The target was the uncharacterized N-acetyltransferase Rv2669 from Mycobacterium tuberculosis.

Target sequence: MTDADELAAVAARTFPLACPPAVAPEHIASFVDANLSSARFAEYLTDPRRAILTARHDGRIVGYAMLIRGDDRDVELSKLYLLPGYHGTGAAAALMHKVLATAADWGALRVWLGVNQKNQRAQRFYAKTGFKINGTRTFRLGAHHENDYVMVRELV

Starting binder sequence: MEFSRVRGSRYHLELRPDWSDGRVRRTAAEFASENFPSLSERNKRRLARFLFRRWKRNGGVLRISS

In silico complex, binder last:
């Protein structure tokens, strides 16, 4: 099993759990098929503007994050997910530490992310790790438009 | 538990500006097959086309390495 296959399997198990209950399952499945397939992860892994970070336990991927290098020393934290059994174990904080270190190595001035406004657990985690709400955006998920906060952490 | 970046030295590809389009396409196809063997043949071709297009957009340069 390649990293792309393993990442896709983890993504298929984690992304739906972050979606609000009102989002129809077919829209979640459509997004997973279009964006979180093994083929898409192969593209992400080979894109020089992206980095994928993994959390592994017993040699298996149990969580991942993806960074996208942007313009003006901005870095997007595009994904940060853990399998449910690893929530509350300190794994998310450790993965975020690696995210911030990687962004710093790239010379980033700030890291930003979008988080669903209804996802208060994730928002509390991001706030605890130094992100602050900086704006809003919409996120397309099939026929749905989900409302996100844009959260930013300045790197000094 | 181990935290690491996947992209380190795991994937190696260099597509050079002095290569023909045909050579770049073949090299990208070989890379896709060697590094992502579980993809369908259609998806291997898609990845190879993705790499070729990036090479073209970057002025005939693409390097994936540590």
């Amino acid at each position: 099993m390649t990293d792309a296959d393993e990442l896709a399997a983890v993504a298929a198990r984690t992304f739906p759990l972050a979606c609000p209950p009102a989002v129809a399952p077919e829209h979640i499945a459509s997004f997973v098929d279009a964006n979180l397939s093994s083929a898409r992860f192969a593209e992400y892994l080979t894109d020089p503007r992206r980095a994928i970070l993994t959390a592994r336990h017993d040699g298996r991927i149990v969580g991942y994050a993806m960074l996208i290098r942007g313009d003006d020393r901005d870095v997007e934290l595009s994904k940060l997910y853990l399998l449910p059994g690893y929530h509350g174990t300190g794994a998310a904080a450790a993965l975020m530490h690696k995210v911030l270190a990687t962004a710093a190595d790239w010379g980033a001035l700030r890291v930003w992310l979008g988080v669903n406004q209804k996802n208060q657990r994730a928002q509390r985690f991001y706030a605890k790790t130094g992100f602050k709400i900086n704006g809003t955006r919409t996120f397309r998920l099939g026929a749905h438009h989900e409302n996100d906060y844009v959260m930013v952490r300045e790197l000094v | 538990m181990e935290f690491s970046r996947v992209r380190g030295s795991r994937y190696h590809l260099e597509l050079r500006p002095d290569w023909s389009d045909g050579r770049v396409r073949r090299t990208a196809a070989e890379f896709a097959s060697e590094n992502f063997p579980s993809l369908s043949e259609r998806n291997k071709r898609r990845l190879a086309r993705f790499l070729f297009r990036r090479w073209k957009r970057n002025g005939g340069v693409l390097r994936i390495s540590s």

All structures and binding effects here are model predictions, and experiments might show something different.

The first step tried S4M and L39A in the binder, a probable impairment to binding. Binder Ser4, in the first strand, had formed a backbone hydrogen bond with target Thr54, while binder Leu39, in a loop, had rested against target Ser38 and Ala39. Alanine offers less surface for that packing, but the variant could not be placed reliably on the target, so the cause stayed open.

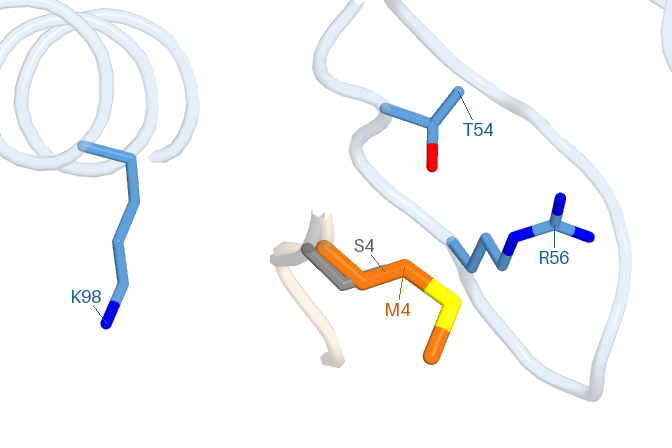
S4M is shown with target Thr54, Arg56 and Lys98, with the old side chain gray, the new one orange and the target's residues blue. Dashes in these pictures mark polar contacts in a single prediction; a bond that most other predictions lack is treated as absent in the text.

Next came R10Y, F31T and F36I, and against the baseline, still the starting design, the predicted hold on the target was looser. Binder Arg10 had made a salt bridge with target Asp3, which neutral tyrosine cannot do. Binder Phe31 and Phe36 had both leaned on target Thr46, with Phe36 also covering target Ala4 and Ala42. Smaller, branched side chains may have left this helical surface poorly covered, though no dependable pose emerged to show it.

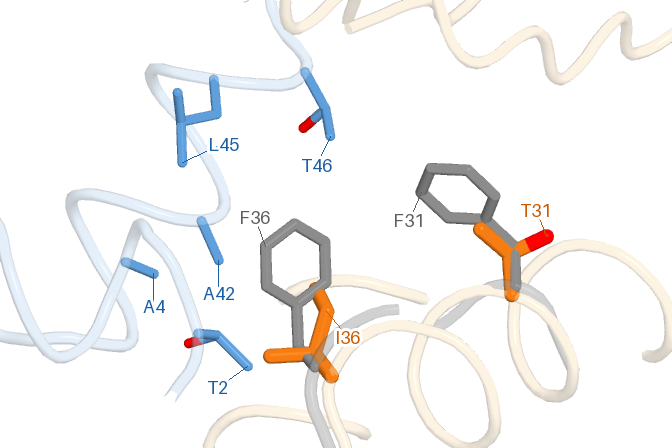
F36I and F31T are overlaid on the earlier pose, near target Ala4, Ala42 and Thr46.

After F3S and S38K, the interface was plausibly less stable. Binder Phe3 had reached from the first strand into a nonpolar patch of target Ala55, Ala91, Ala94 and Leu95, a poor setting for a small, polar serine. Binder Ser38 had hydrogen-bonded to target Asp5, and lysine, though opposite in charge to aspartate, may have been too long there. The variant's placement was too uncertain to test either idea.

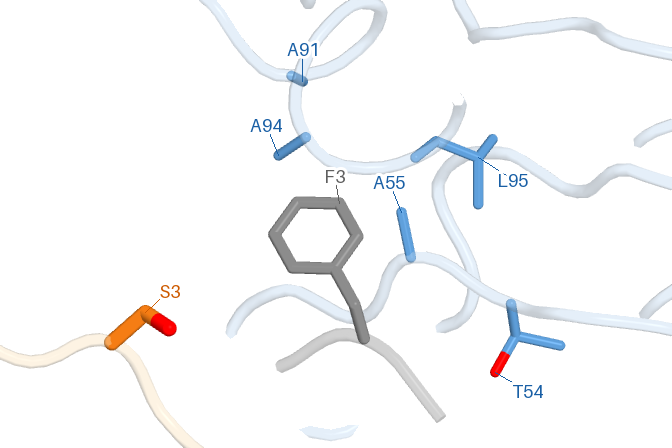
F3S is overlaid on the earlier pose, among target Ala55, Ala91, Ala94 and Leu95.

The pair E2L and F36L likely disfavored complex formation. Binder Glu2 had paired with target Arg56 through the backbone, which leucine could in principle also do. At binder position 36, leucine kept the hydrophobic character but gave up the broad ring that had covered target Ala4, Ala42 and Thr46. Shape may therefore matter there, although the model found no convincing arrangement for the complex.

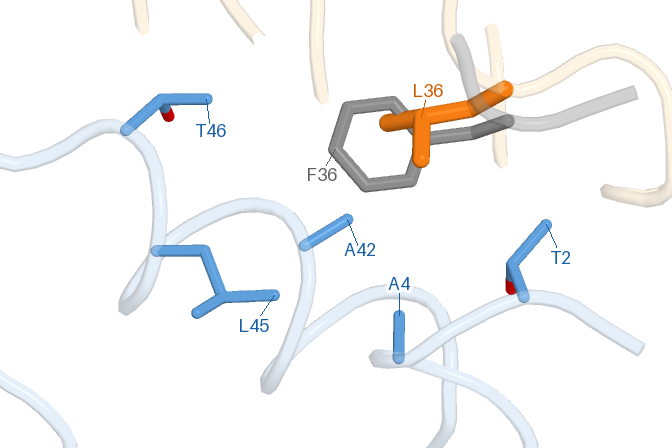
F36L is shown beside target Ala4, Ala42, Leu45 and Thr46.

E2D with V6M was a probable impairment. Binder Val6, just past the first strand, had packed against target Asp3, Leu45 and Ile52 and shared a backbone hydrogen bond with Ile52. Methionine is longer and more flexible, and aspartate favors strands less than glutamate does. Either could have unsettled the strand pairing, but the new contacts could not be resolved.

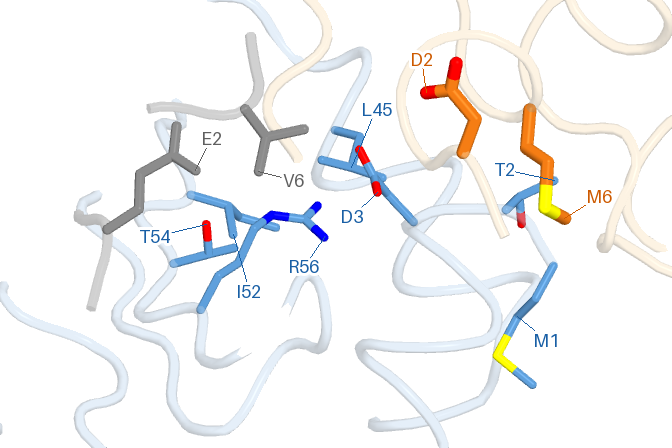
V6M and E2D are overlaid on the earlier pose, with target Asp3, Leu45, Ile52 and Arg56.

With M1L and G8A, the modelled hold on the target was much firmer than the baseline's. Binder Leu1 kept methionine's packing against target Tyr86 and Ala91 and also reached target His57. Binder position 8 made no lasting contact as either glycine or alanine, though alanine may have stiffened its loop. The gain could not be assigned to one substitution, and both were carried into the new baseline.

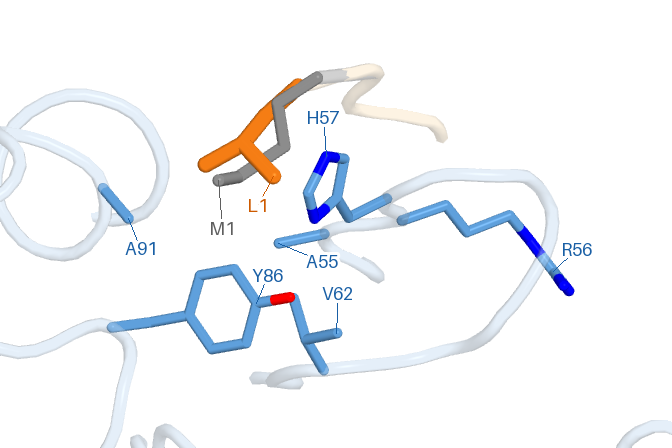
M1L is shown with target His57, Tyr86 and Ala91.

Following S4E, V6A and W19V, the interface was plausibly far less stable. Binder Ser4 and Val6 had made backbone bonds to target Thr54 and Ile52, respectively, and Val6 had also packed on target Asp3, Leu45 and Thr54. Binder Trp19 had no steady contact, but removing so large a ring could have disturbed the binder's own fold. Without a trustworthy pose, these effects could not be separated.

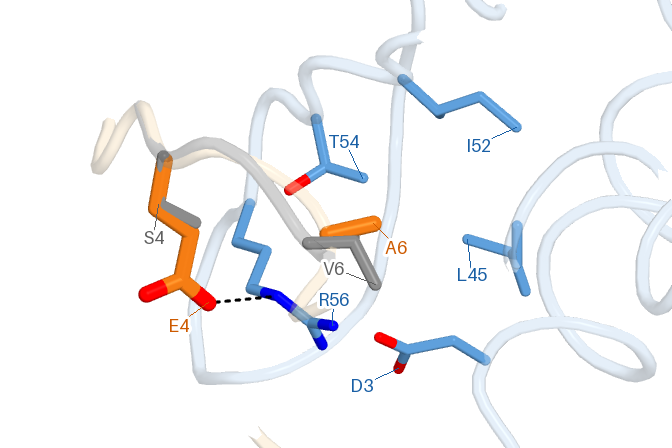
V6A and S4E are shown near target Asp3, Leu45, Ile52, Thr54 and Arg56.

E2R, Y11E and T27R together likely disfavored binding. Binder Arg2 preserved the backbone bond to target Arg56 despite the charge reversal, and binder position 27 stayed out of contact. Binder Glu11 lost tyrosine's packing on target Leu45, a hydrophobic side chain ill suited to a carboxylate. Binder Ala8 moved onto target Leu45 and Thr46, but binder Phe50 and Leu62 lost touch with target Asp47 and Pro48, respectively. The lost packing may have outweighed the gain.

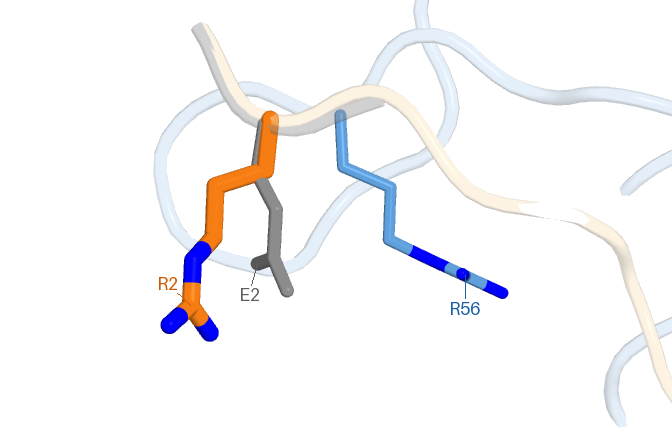
E2R is shown beside target Arg56.

The next step, F31I, N43G and F50Y, was a probable impairment. Binder Ile31 no longer reached target Thr46. In the binder's second helix, Gly43 only grazed target Ala39, where asparagine had packed, and Tyr50 kept target Glu43 but lost Asp47. New contacts from binder Phe36 to target Leu45 and binder Pro37 to target Thr2 apparently did not compensate. Glycine also tends to destabilize helices.

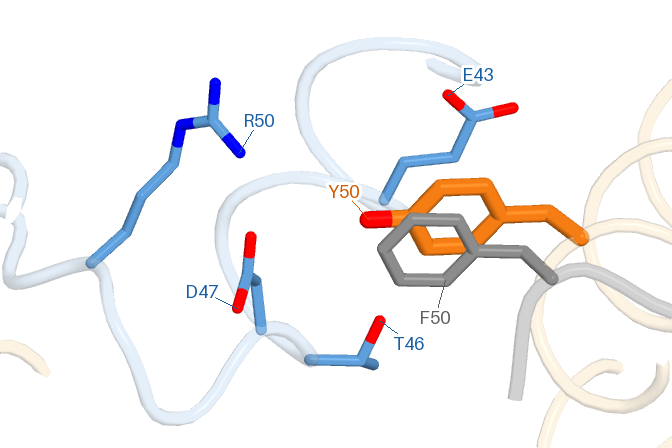
F50Y is shown with target Glu43, Thr46, Asp47 and Arg50.

The variant carrying R7I, N43L and F50H had a much looser predicted hold than the baseline. Binder Arg7 had packed on target Leu45 and Pro48 and hydrogen-bonded to the backbone of target Asp47 and Arg50. Isoleucine has no side-chain donors and merely brushed target Ile52, a plausible source of the drop. Binder Leu43 still met target Ala39, and binder His50 kept target Glu43 but not Asp47. Binder Arg54 gained contacts with target Thr46 and Asp47, while binder Arg5 left target Ala51.

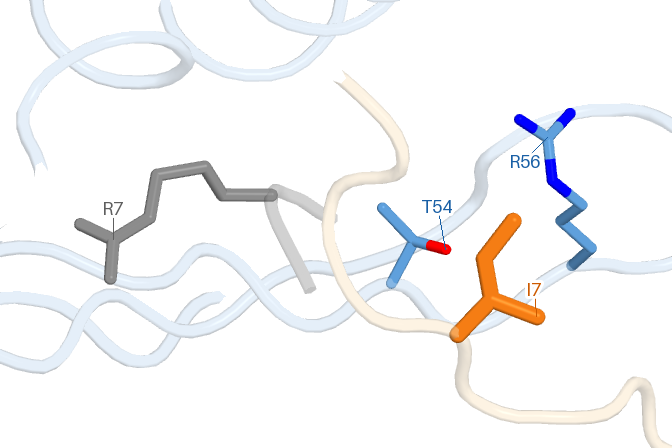
R7I is shown near target Thr54 and Arg56, with the old binder overlaid on the new pose.

With E2R, F50Y and L62A, the interface was plausibly less stable. This time binder Arg2 lost the backbone bond to target Arg56 and only skimmed target His57 and Tyr86. Binder Tyr50 again lacked the contact with target Asp47, and binder Ala62, in the third strand, fell short of target Pro48, where leucine had packed. Binder Arg54 gained a bond to the backbone of target Thr46, but binder Leu1, Arg5 and Leu39 each lost packing, suggesting a widespread loosening.

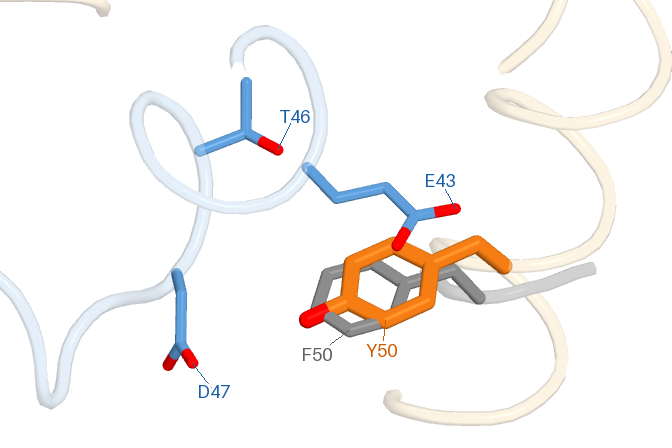
F50Y is shown next to target Glu43, Thr46 and Asp47.

E2R, S4E and N43D likely favored complex formation, and the binder shifted on the target. The backbone pairing at binder position 4 moved from target Thr54 to Arg56, and Glu4 also packed on Arg56 and hydrogen-bonded to the backbone of target Gly59. An acidic residue suits the neighborhood of an arginine, which may have helped. Binder Arg2 made a backbone hydrogen bond to target His57, and binder Asp43 stayed on target Ala39. Binder Val6 took up the patch at target Ala94, Leu95 and Lys98, while binder Phe3 left target Ala55 and Leu95. All three substitutions entered the baseline.

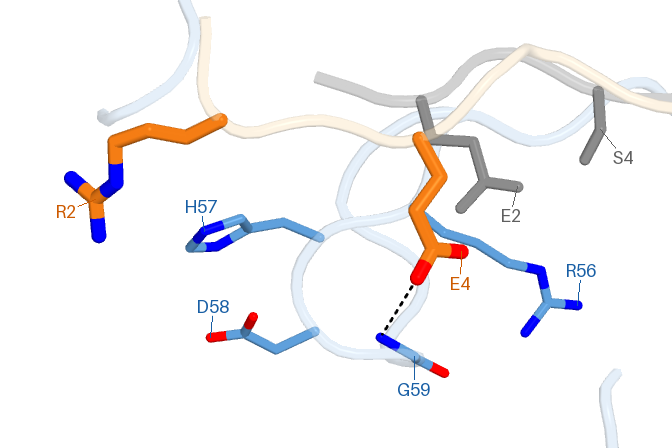
S4E and E2R are shown with target Arg56, His57 and Gly59, with the old binder overlaid on the new pose.

E4W, V6W and D43L amounted to a probable large impairment. Binder Trp4 packed on target Ala55, Val62 and Ala91 but gave up glutamate's hydrogen bonds to target Arg56 and Gly59. Binder Trp6 added target Thr54 and Ala55 to valine's contacts, binder Leu43 remained on target Ala39, and binder Phe3 lost target Ala91. The added bulk seemingly could not replace the polar pairing along the strand.

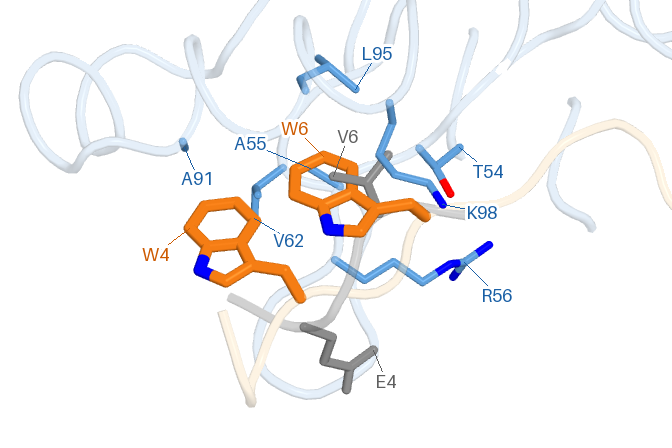
V6W and E4W are shown among target Thr54, Ala55, Arg56, Val62, Ala91, Leu95 and Lys98.

Relative to the baseline, V6I, L39R and R46M gave a much looser expected hold. Isoleucine was a modest enlargement of binder Val6, which had lain against target Ala94, Leu95 and Lys98, and binder Arg46 had hardly reached target Glu43. L39R put a long, charged side chain where leucine had fitted against target Ser38 and Ala39. That was a plausible mismatch, but no reliable pose was available to confirm it.

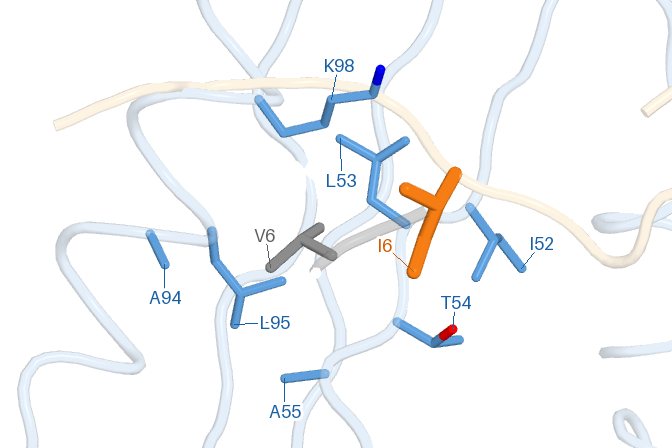
V6I is overlaid on the earlier pose, near target Ala94, Leu95 and Lys98.

After E4D, L51F and L62Y, the interface was plausibly far less stable. In a shifted pose, binder Asp4 formed a salt bridge with target Arg56 and a backbone hydrogen bond to Thr54, replacing glutamate's bonds to Arg56 and Gly59. Binder Phe51 packed on target Thr46, which leucine had scarcely reached, and binder Tyr62 bonded to the Thr46 backbone while keeping target Pro48. Binder Val6 left target Ala94 and Leu95, and binder Arg7 lost its backbone pairing with target Thr54. With gains as well as losses, the contacts did not explain so large a drop.

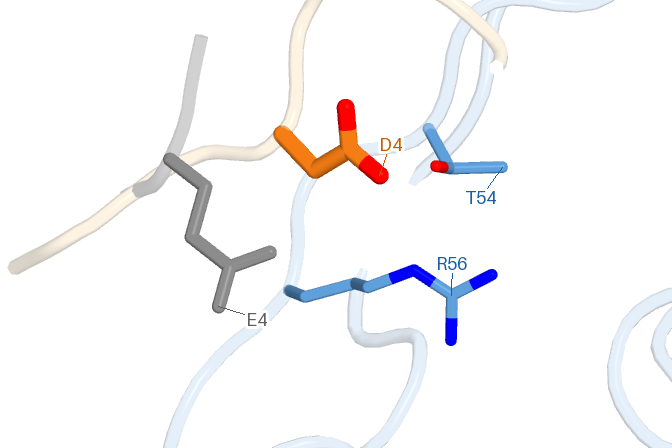
E4D is shown with target Thr54 and Arg56, with the old binder overlaid on the new pose.

V6A with R23E likely disfavored complex formation. The pose shifted, and binder Ala6 left target Ala94, Leu95 and Lys98 to pack and pair backbones with target Ile52. The backbone bond with target Arg56 passed from binder Glu4 back to Arg2, much as in the starting arrangement. Binder position 23, in the first helix, had no steady contact before or after, so any effect of its charge reversal was presumably indirect.

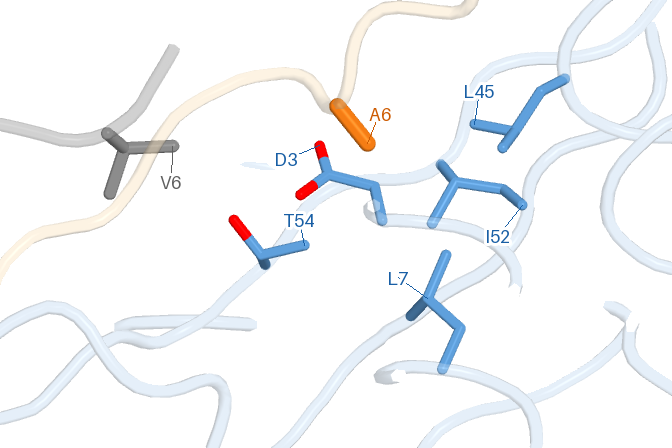
V6A is shown near target Asp3, Leu45, Ile52 and Thr54, with the old binder overlaid on the new pose.

V6A with A28L and S65P was a probable improvement, and all three were kept. The pose shifted similarly: binder Ala6 paired with target Ile52 and packed on it and Asp3, Arg2 took over the backbone bond to target Arg56, and Leu1 regained target Ala91. Neither binder Leu28 nor Pro65 made steady contact, though they may have stabilized the binder's first helix and C-terminal loop. Since V6A appeared in variants that went both ways, the accompanying substitutions probably decided the outcome, in a manner the contacts did not reveal.

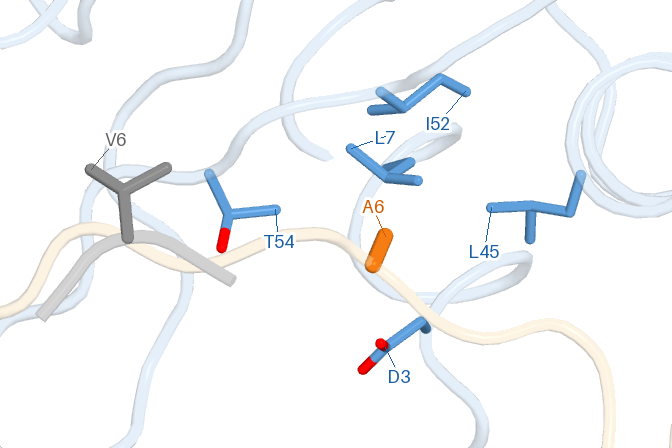
V6A is shown with target Asp3, Leu7, Leu45 and Ile52, with the old binder overlaid on the new pose.

This variant was the best overall, with a confidently modelled interface and far better predicted binding than the start. It carried M1L, E2R, S4E, V6A, G8A, A28L, N43D and S65P.

Final binder sequence: LRFERARASRYHLELRPDWSDGRVRRTLAEFASENFPSLSERDKRRLARFLFRRWKRNGGVLRIPS

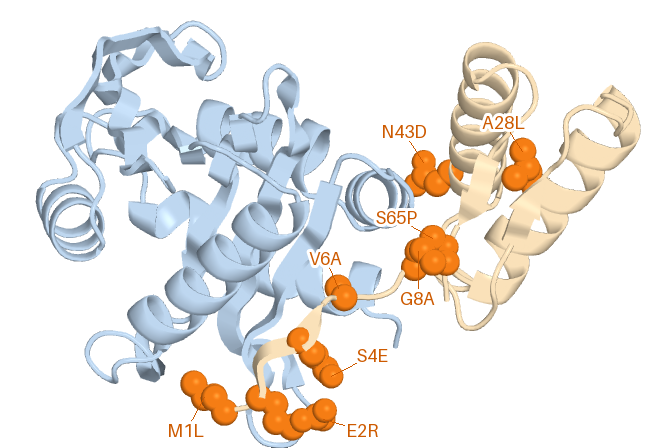
The whole final complex is shown with the target pale blue, the binder pale orange and the side chains that differ from the start as orange spheres.

The predictions favored a binder strand running along target Ile52 to Arg56, held by backbone bonds from binder positions 2, 4 and 6. Along it, they favored leucine at 1 against target His57, Tyr86 and Ala91, phenylalanine at 3 on target Ala55, Ala94 and Leu95, glutamate at 4, which ended in a salt bridge with target Arg56, and a compact alanine or valine at 6.

On the target's helical face, they favored binder Phe31, Phe36 and Ile64 around target Thr46, Leu39 and Asp43 against target Ala39, and Leu47 and Phe50 on target Glu43. Binder Ser38 supplied a hydrogen bond to target Asp5, and Arg54 one to the backbone of target Thr46.

The predictions argued against replacing the binder's phenylalanines at 3, 31, 36 and 50, its Leu39 or its Arg7, and against larger side chains at 6. Because every step combined substitutions, these preferences describe combinations and remain tentative for any single position.